The target is calmodulin-lysine N-methyltransferase from Xanthomonas oryzae, possibly a single domain of it: MVFEKVFQGRLFGQVWPAGQLLAEAMATRAIEGKRILELGCGLGLASLVLRRRGADVVASDYHPLAEVFLAYNAALNALKSVPYRRLDWDAGAQNMGQFDMIIASDVLYETRHASMLAKLIPELAKPSCEIVISDPGRGNANALRACWPTSASR

The starting binder is a nanobody, numbered sequentially along its chain: QVQLQESGGGLVQAGGSLRLTCALSERSFSLDVMGWFRQPPGKEREFVASLEVADGETHYTDSVKGRFTISRDNAENTLYLQMNSLKTEDTAVYYCAALRMRPSGLIVMSFYWGQGTQVTVSS

Co-folded model of the target and the binder:
Amino acid sequence: MVFEKVFQGRLFGQVWPAGQLLAEAMATRAIEGKRILELGCGLGLASLVLRRRGADVVASDYHPLAEVFLAYNAALNALKSVPYRRLDWDAGAQNMGQFDMIIASDVLYETRHASMLAKLIPELAKPSCEIVISDPGRGNANALRACWPTSASR
Amino acid sequence: QVQLQESGGGLVQAGGSLRLTCALSERSFSLDVMGWFRQPPGKEREFVASLEVADGETHYTDSVKGRFTISRDNAENTLYLQMNSLKTEDTAVYYCAALRMRPSGLIVMSFYWGQGTQVTVSS
Repeated sequence: MVFEKVFQGRLFGQVWPAGQLLAEAMATRAIEGKRILELGCGLGLASLVLRRRGADVVASDYHPLAEVFLAYNAALNALKSVPYRRLDWDAGAQNMGQFDMIIASDVLYETRHASMLAKLIPELAKPSCEIVISDPGRGNANALRACWPTSASR
Repeated sequence: QVQLQESGGGLVQAGGSLRLTCALSERSFSLDVMGWFRQPPGKEREFVASLEVADGETHYTDSVKGRFTISRDNAENTLYLQMNSLKTEDTAVYYCAALRMRPSGLIVMSFYWGQGTQVTVSS
């Protein structure tokens, strides 16, 4: 239902509410001239929306099957493949380059993820970078910790 | 477009002091957090200090607590890092950074950082 409003097509897999909200935002957000990275892409719904719009997007996840599902869903909708990088947040930026926009959904559900993102984002951000996070049930304090590590990063 | 410009770096003897300055290009721009990062030779960029604009709360990485002080001048839209009792381990490129948050259904943040200024602490 919500998927049909955001992405007219077929998706193999399950999409959570935070992923839908992020994808809705990516359907209308300004993308001209921006290099975009999705962290923890899962099925890659937001990346697929961006790909359909012709955006310069790279999807990333740790799980090895994420690339397979992303490629399958791109093909299912007659989209060119979405560039993909496996990214282990513990290993740092891993030669990813830098981005004008970083997007993520449902990535703050464990406290250690906020501290990992806070260390990772400065490595991935161009000197001016927009970060868009869809996170169900977490307040602004958690989002701030995700972007600004402290010595007590938890 | 917000631009950050660091200054005040240089060569200093261990035990000495330096004050880094970060000027913003746009005075009317509202920010939520300002801070400093550093990249030691051959290492990843790491957090040094931050200041929350609304209440002035500060945070420091453990290795600089008691030696470094982050502060800002609201009238000049300038951030400072006072570095005392410098050690050779403090040698790094220091980056000013800023964060603007726009919470509205989504968490939307704008992150900015400058070109960096070299600090070299000799023994």

All structures and binding outcomes here are computational estimates, and none has been measured.

## Mutant 1

A97L, I107N and Y112R, all in CDR3, are strongly disfavored by the calculation. In the template, A97 meets the target's W148, Y112 rests on its S128, and I107 lies against its I133, sharing a backbone hydrogen bond. The mutant cannot be placed reliably on the target, so the cause is unresolved.

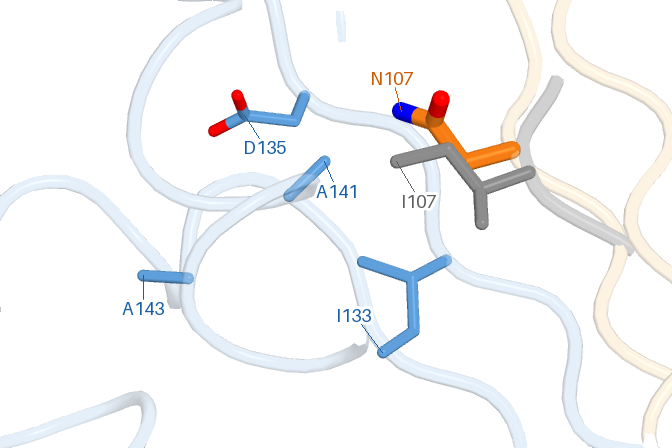
I107N near target I133 and A141, with the old side chain gray, the new one orange and target residues blue. In every panel, a dashed line is a polar contact in that particular model; only those that persist from model to model count as bonds in the text.

## Mutant 2

With L99F and L106F in CDR3, the modelled interaction gets weaker. Position 99 still contacts the target's W148, while F106 keeps target L21 and S134 and adds A25. Rigid rings may fit less comfortably than leucines, though the contacts show no clear defect.

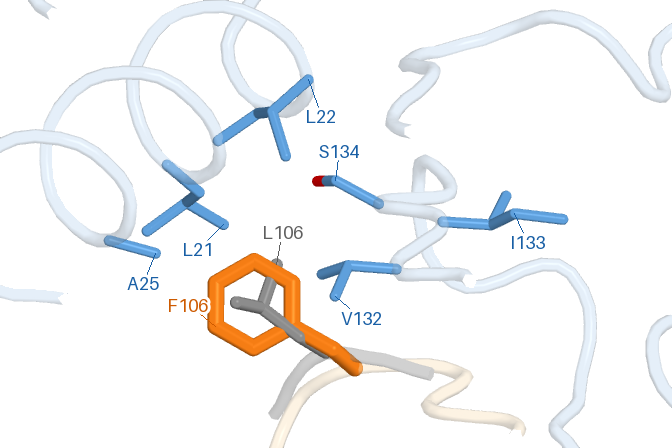
L106F beside target L21, A25 and S134.

## Mutant 3

The CDR3 combination A97S, R102G and F111N underperforms badly in silico. No dependable binding geometry emerges. The mutations remove R102's salt bridge to target E130 and put polar groups where A97 and F111 met hydrophobic surface, in F111's case target P122, A125, I131 and W148. Any of these could contribute.

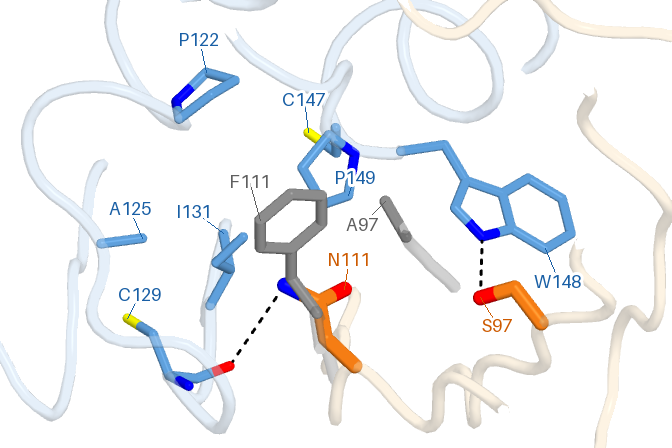
F111N and A97S near target P122, A125, I131 and W148.

## Mutant 4

V33N in CDR1 together with S110H in CDR3 is predicted to bind better. N33 preserves the contact with target W148. H110 settles against target E130, which the short serine only grazed, and binder M101 gains target A141. These gains apparently outweigh the loss of E130's contacts with binder R102 and V108. This mutant becomes the template.

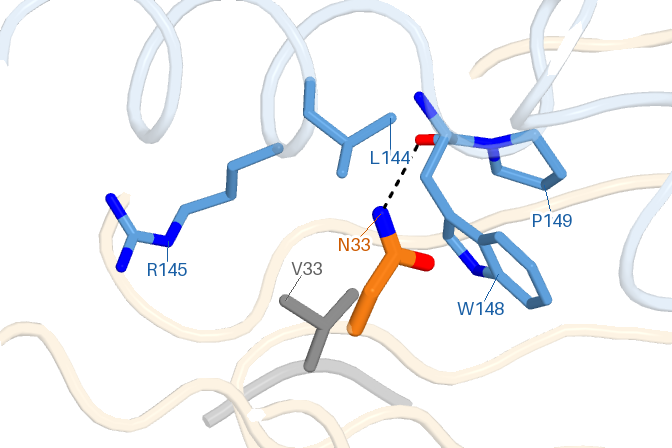
V33N near target R145 and W148.

## Mutant 5

For N33G in CDR1 and F111A in CDR3, the predicted effect is strongly negative. G33 hardly reaches target W148. A111 retains the backbone hydrogen bond to target C129 but loses the ring's contacts with P122, A125 and W148, probably leaving a hydrophobic hollow unfilled. Binder D32 also loses a salt bridge to target R145.

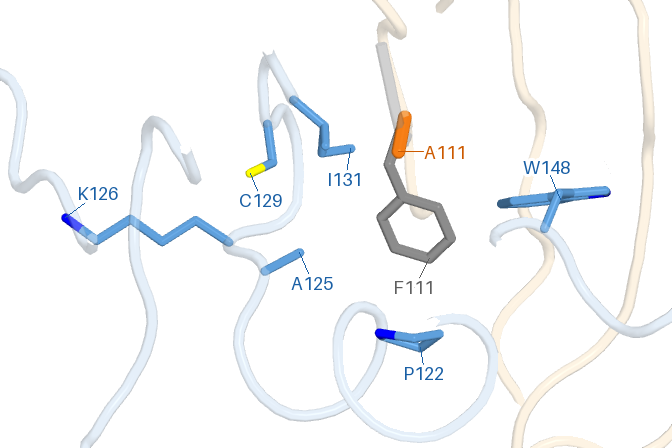
F111A among target P122, A125, C129 and W148.

## Mutant 6

L99N and Y112A, both in CDR3, are disfavored by the calculation. N99 still meets target W148, but a polar amide is probably a poorer partner than leucine for an indole ring. A112 largely withdraws from target S128, and binder S50 and M101 lose contacts as well.

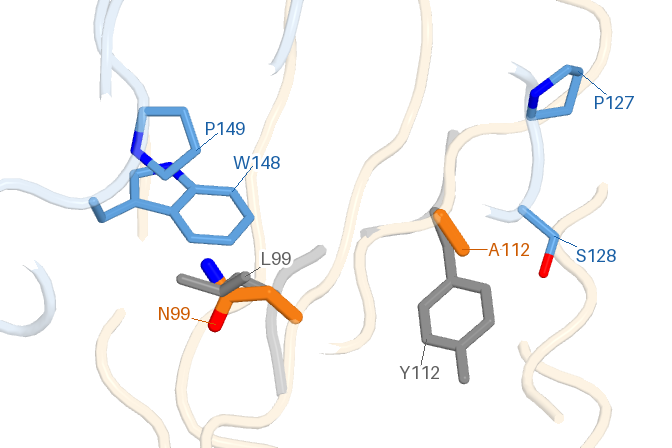
L99N and Y112A near target S128 and W148.

## Mutant 7

G35I in CDR1, H59S in CDR2 and I107L in CDR3 together outperform the template in silico. I35 brings a hydrophobic side chain to target W148, where glycine made no steady contact. Position 59 shifts from target T150 to P149, and L107 keeps isoleucine's contacts with target I133 and A141. Added cover for W148 is a plausible explanation, and all three mutations are carried forward.

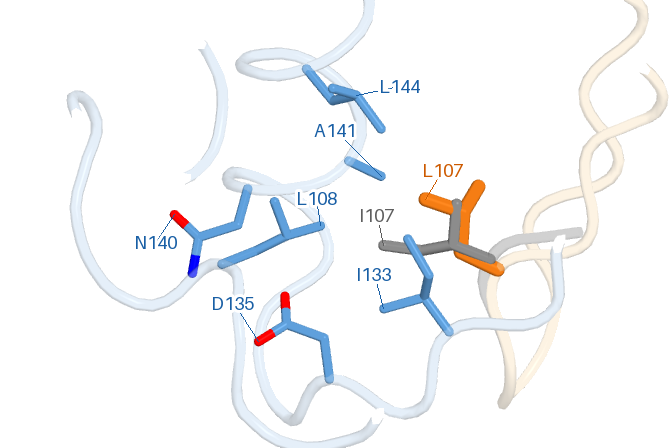
I107L beside target I133 and A141.

## Mutant 8

The modelled interaction gets stronger with P103R and M109I in CDR3. R103 only brushes target A141, where proline had no steady partner. I109 keeps the backbone hydrogen bond and side-chain contact with target I131 but gives up L144, while binder V108 regains target E130. Isoleucine's β-branching may suit this strand-like pairing, though its share is not isolated. Both mutations join the template.

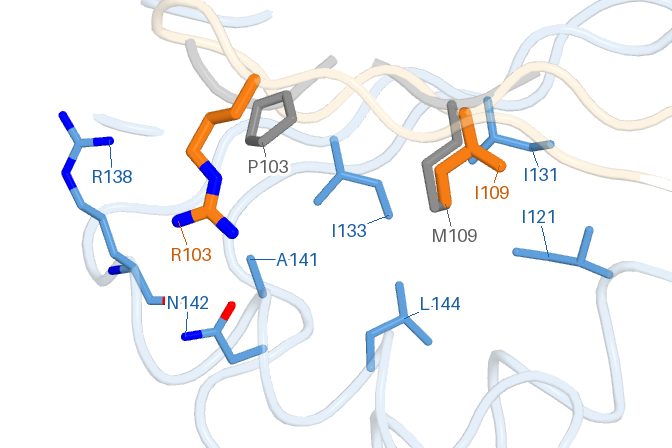
M109I and P103R near target I131, A141 and L144.

## Mutant 9

With S50R in CDR2 and L107H and F111L in CDR3, the binder is predicted to bind much worse. R50 loses serine's close fit against target P149. H107 and L111 keep their backbone hydrogen bonds but shed their side-chain contacts, with target I133 and A141 and with P122, A125 and W148 respectively. The binder's D32 salt bridge also goes. Backbone pairing alone appears insufficient.

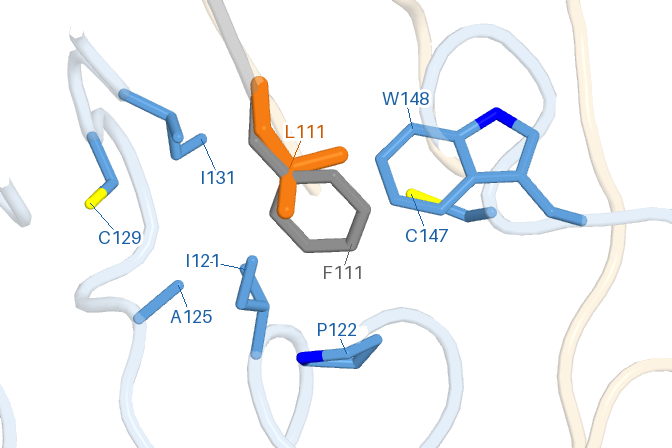
F111L among target P122, A125 and W148.

## Mutant 10

The CDR1 reversion I35G, paired with V108T in CDR3, has a negative predicted effect. T108 stays against target E130 and adds a hydrogen bond to R29, and binder E52 gains a salt bridge to target R145. These polar gains may not offset losing I35, although its touch on target W148 is only light in this template.

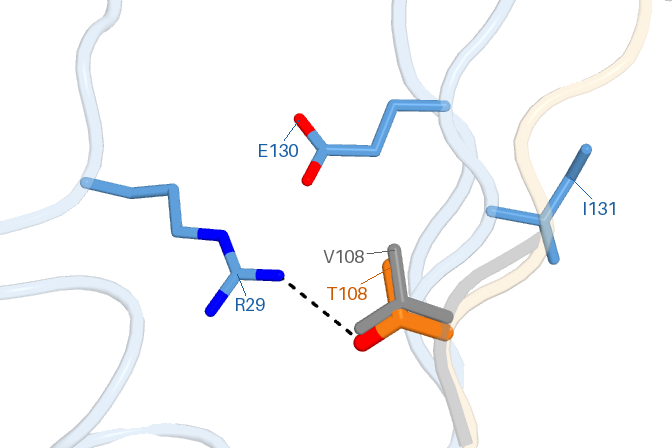
V108T beside target R29 and E130.

## Mutant 11

The calculation strongly disfavors L99E, L107I and F111W in CDR3. E99 puts a charge against target W148, which is probably costly to bury. I107 trades side-chain contacts with target I133 and A141 for L144. The larger W111 gains target C129 and I131 but loses A125, and the binder's D32 salt bridge disappears again.

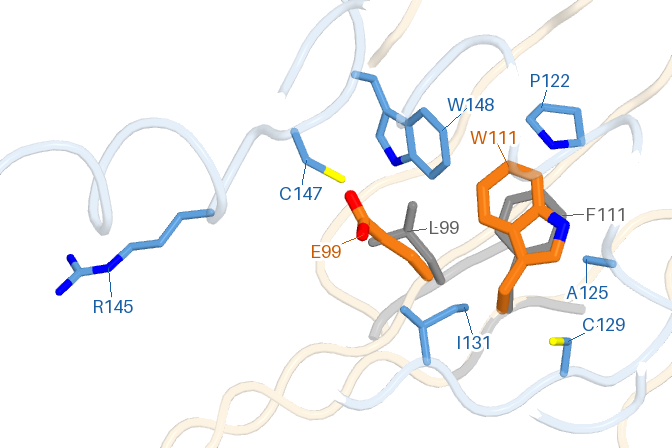
F111W and L99E near target P122, I131 and W148.

## Mutant 12

D32N in CDR1 with L107I and Y112S in CDR3 leaves predicted binding about the same, and the template stands. N32 gives up the salt bridge to target R145, S112 scarcely reaches target S128, and I107 matches leucine's contacts. The bridge and tyrosine therefore seem dispensable, suggesting other causes for the earlier declines in which they were lost.

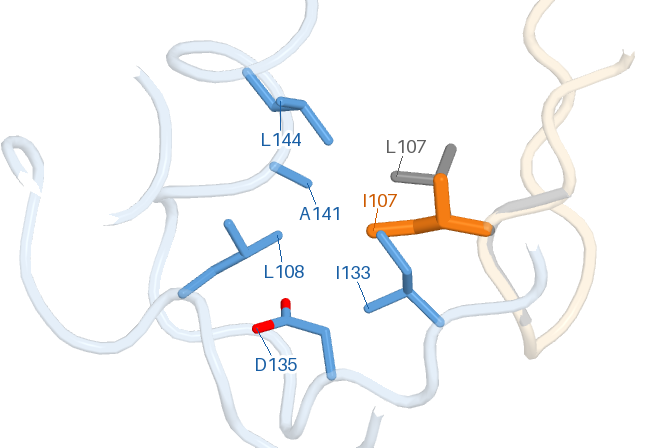
L107I beside target I133 and A141.

## Mutant 13

S28T in CDR1 and the reversion S59H in CDR2 make no appreciable difference in silico, so neither is kept. Position 28 has no steady target contact with either residue. H59 reaches target P149, which serine no longer does in this template, without evident benefit. H59S thus probably contributed little to mutant 7.

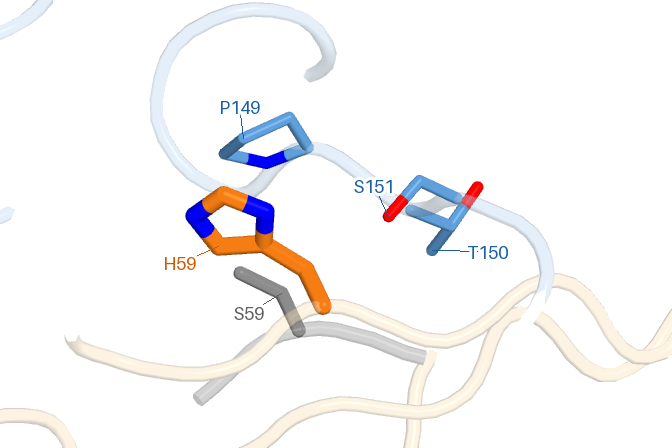
S59H near target P149 and T150.

## Mutant 14

The CDR3 pair L106A and Y112R underperforms the template in silico. A106 only skims target L21, V132 and S134, which leucine covered. R112 adds a hydrogen bond to target S128, and binder V108 shifts from target E130 to R29. Lost hydrophobic contact at 106 is a plausible cause, though arginine may share responsibility.

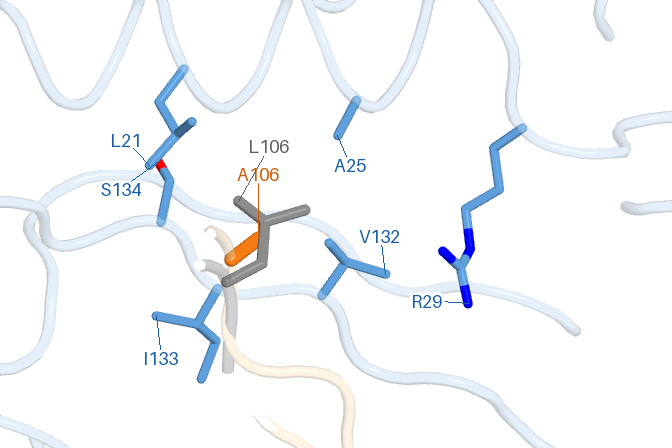
L106A near target L21, V132 and S134.

## Mutant 15

With L106V and L107I in CDR3, the predicted effect is neutral, and the template is retained. V106 still covers target L21, V132 and S134, and I107 holds I133 and A141. Binder V108 adds target R29 and F111 adds I131, to no clear advantage. Both mutated positions appear to tolerate these similar aliphatic side chains.

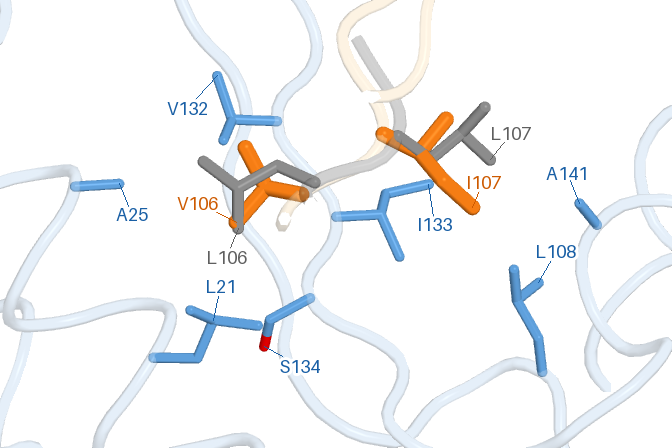
L107I and L106V near target L21, V132, I133 and A141.

## What the target wants

The best design is mutant 8, which carries V33N, G35I, H59S, P103R, I107L, M109I and S110H and is predicted to bind far better than the starting nanobody: QVQLQESGGGLVQAGGSLRLTCALSERSFSLDNMIWFRQPPGKEREFVASLEVADGETSYTDSVKGRFTISRDNAENTLYLQMNSLKTEDTAVYYCAALRMRRSGLLVIHFYWGQGTQVTVSS

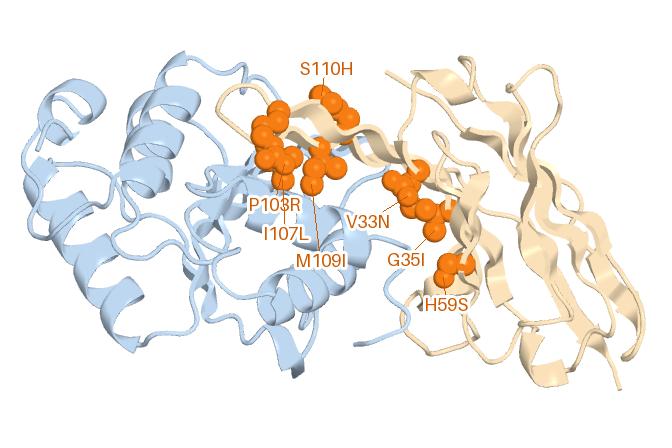
The final complex, with the target pale blue, the binder pale orange and side chains that differ from the start as orange spheres.

The predictions favor a CDR3 that pairs with the target's strand, with binder positions 107, 109 and 111 hydrogen bonding through their backbones to I133, I131 and C129. Framework W113 extends this pairing to target P127. Hydrophobic side chains complete the fit: leucine or valine at 106, leucine or isoleucine at 107, isoleucine at 109, and phenylalanine at 111 against target P122, A125 and W148. Around the target's W148 and P149, the favored binder has L99 and I35, supported by F47 and S50, while H110 lies against target E130.

The calculations argue against replacing F111 or L99, putting polar residues at 107, or using alanine or phenylalanine at 106, although each such mutation was accompanied by others. Binder positions 28, 32, 59 and 112 appear more forgiving. Overall, the predictions favor well-fitted hydrophobic contact along the paired strand and around target W148 over additional polar bonds nearby.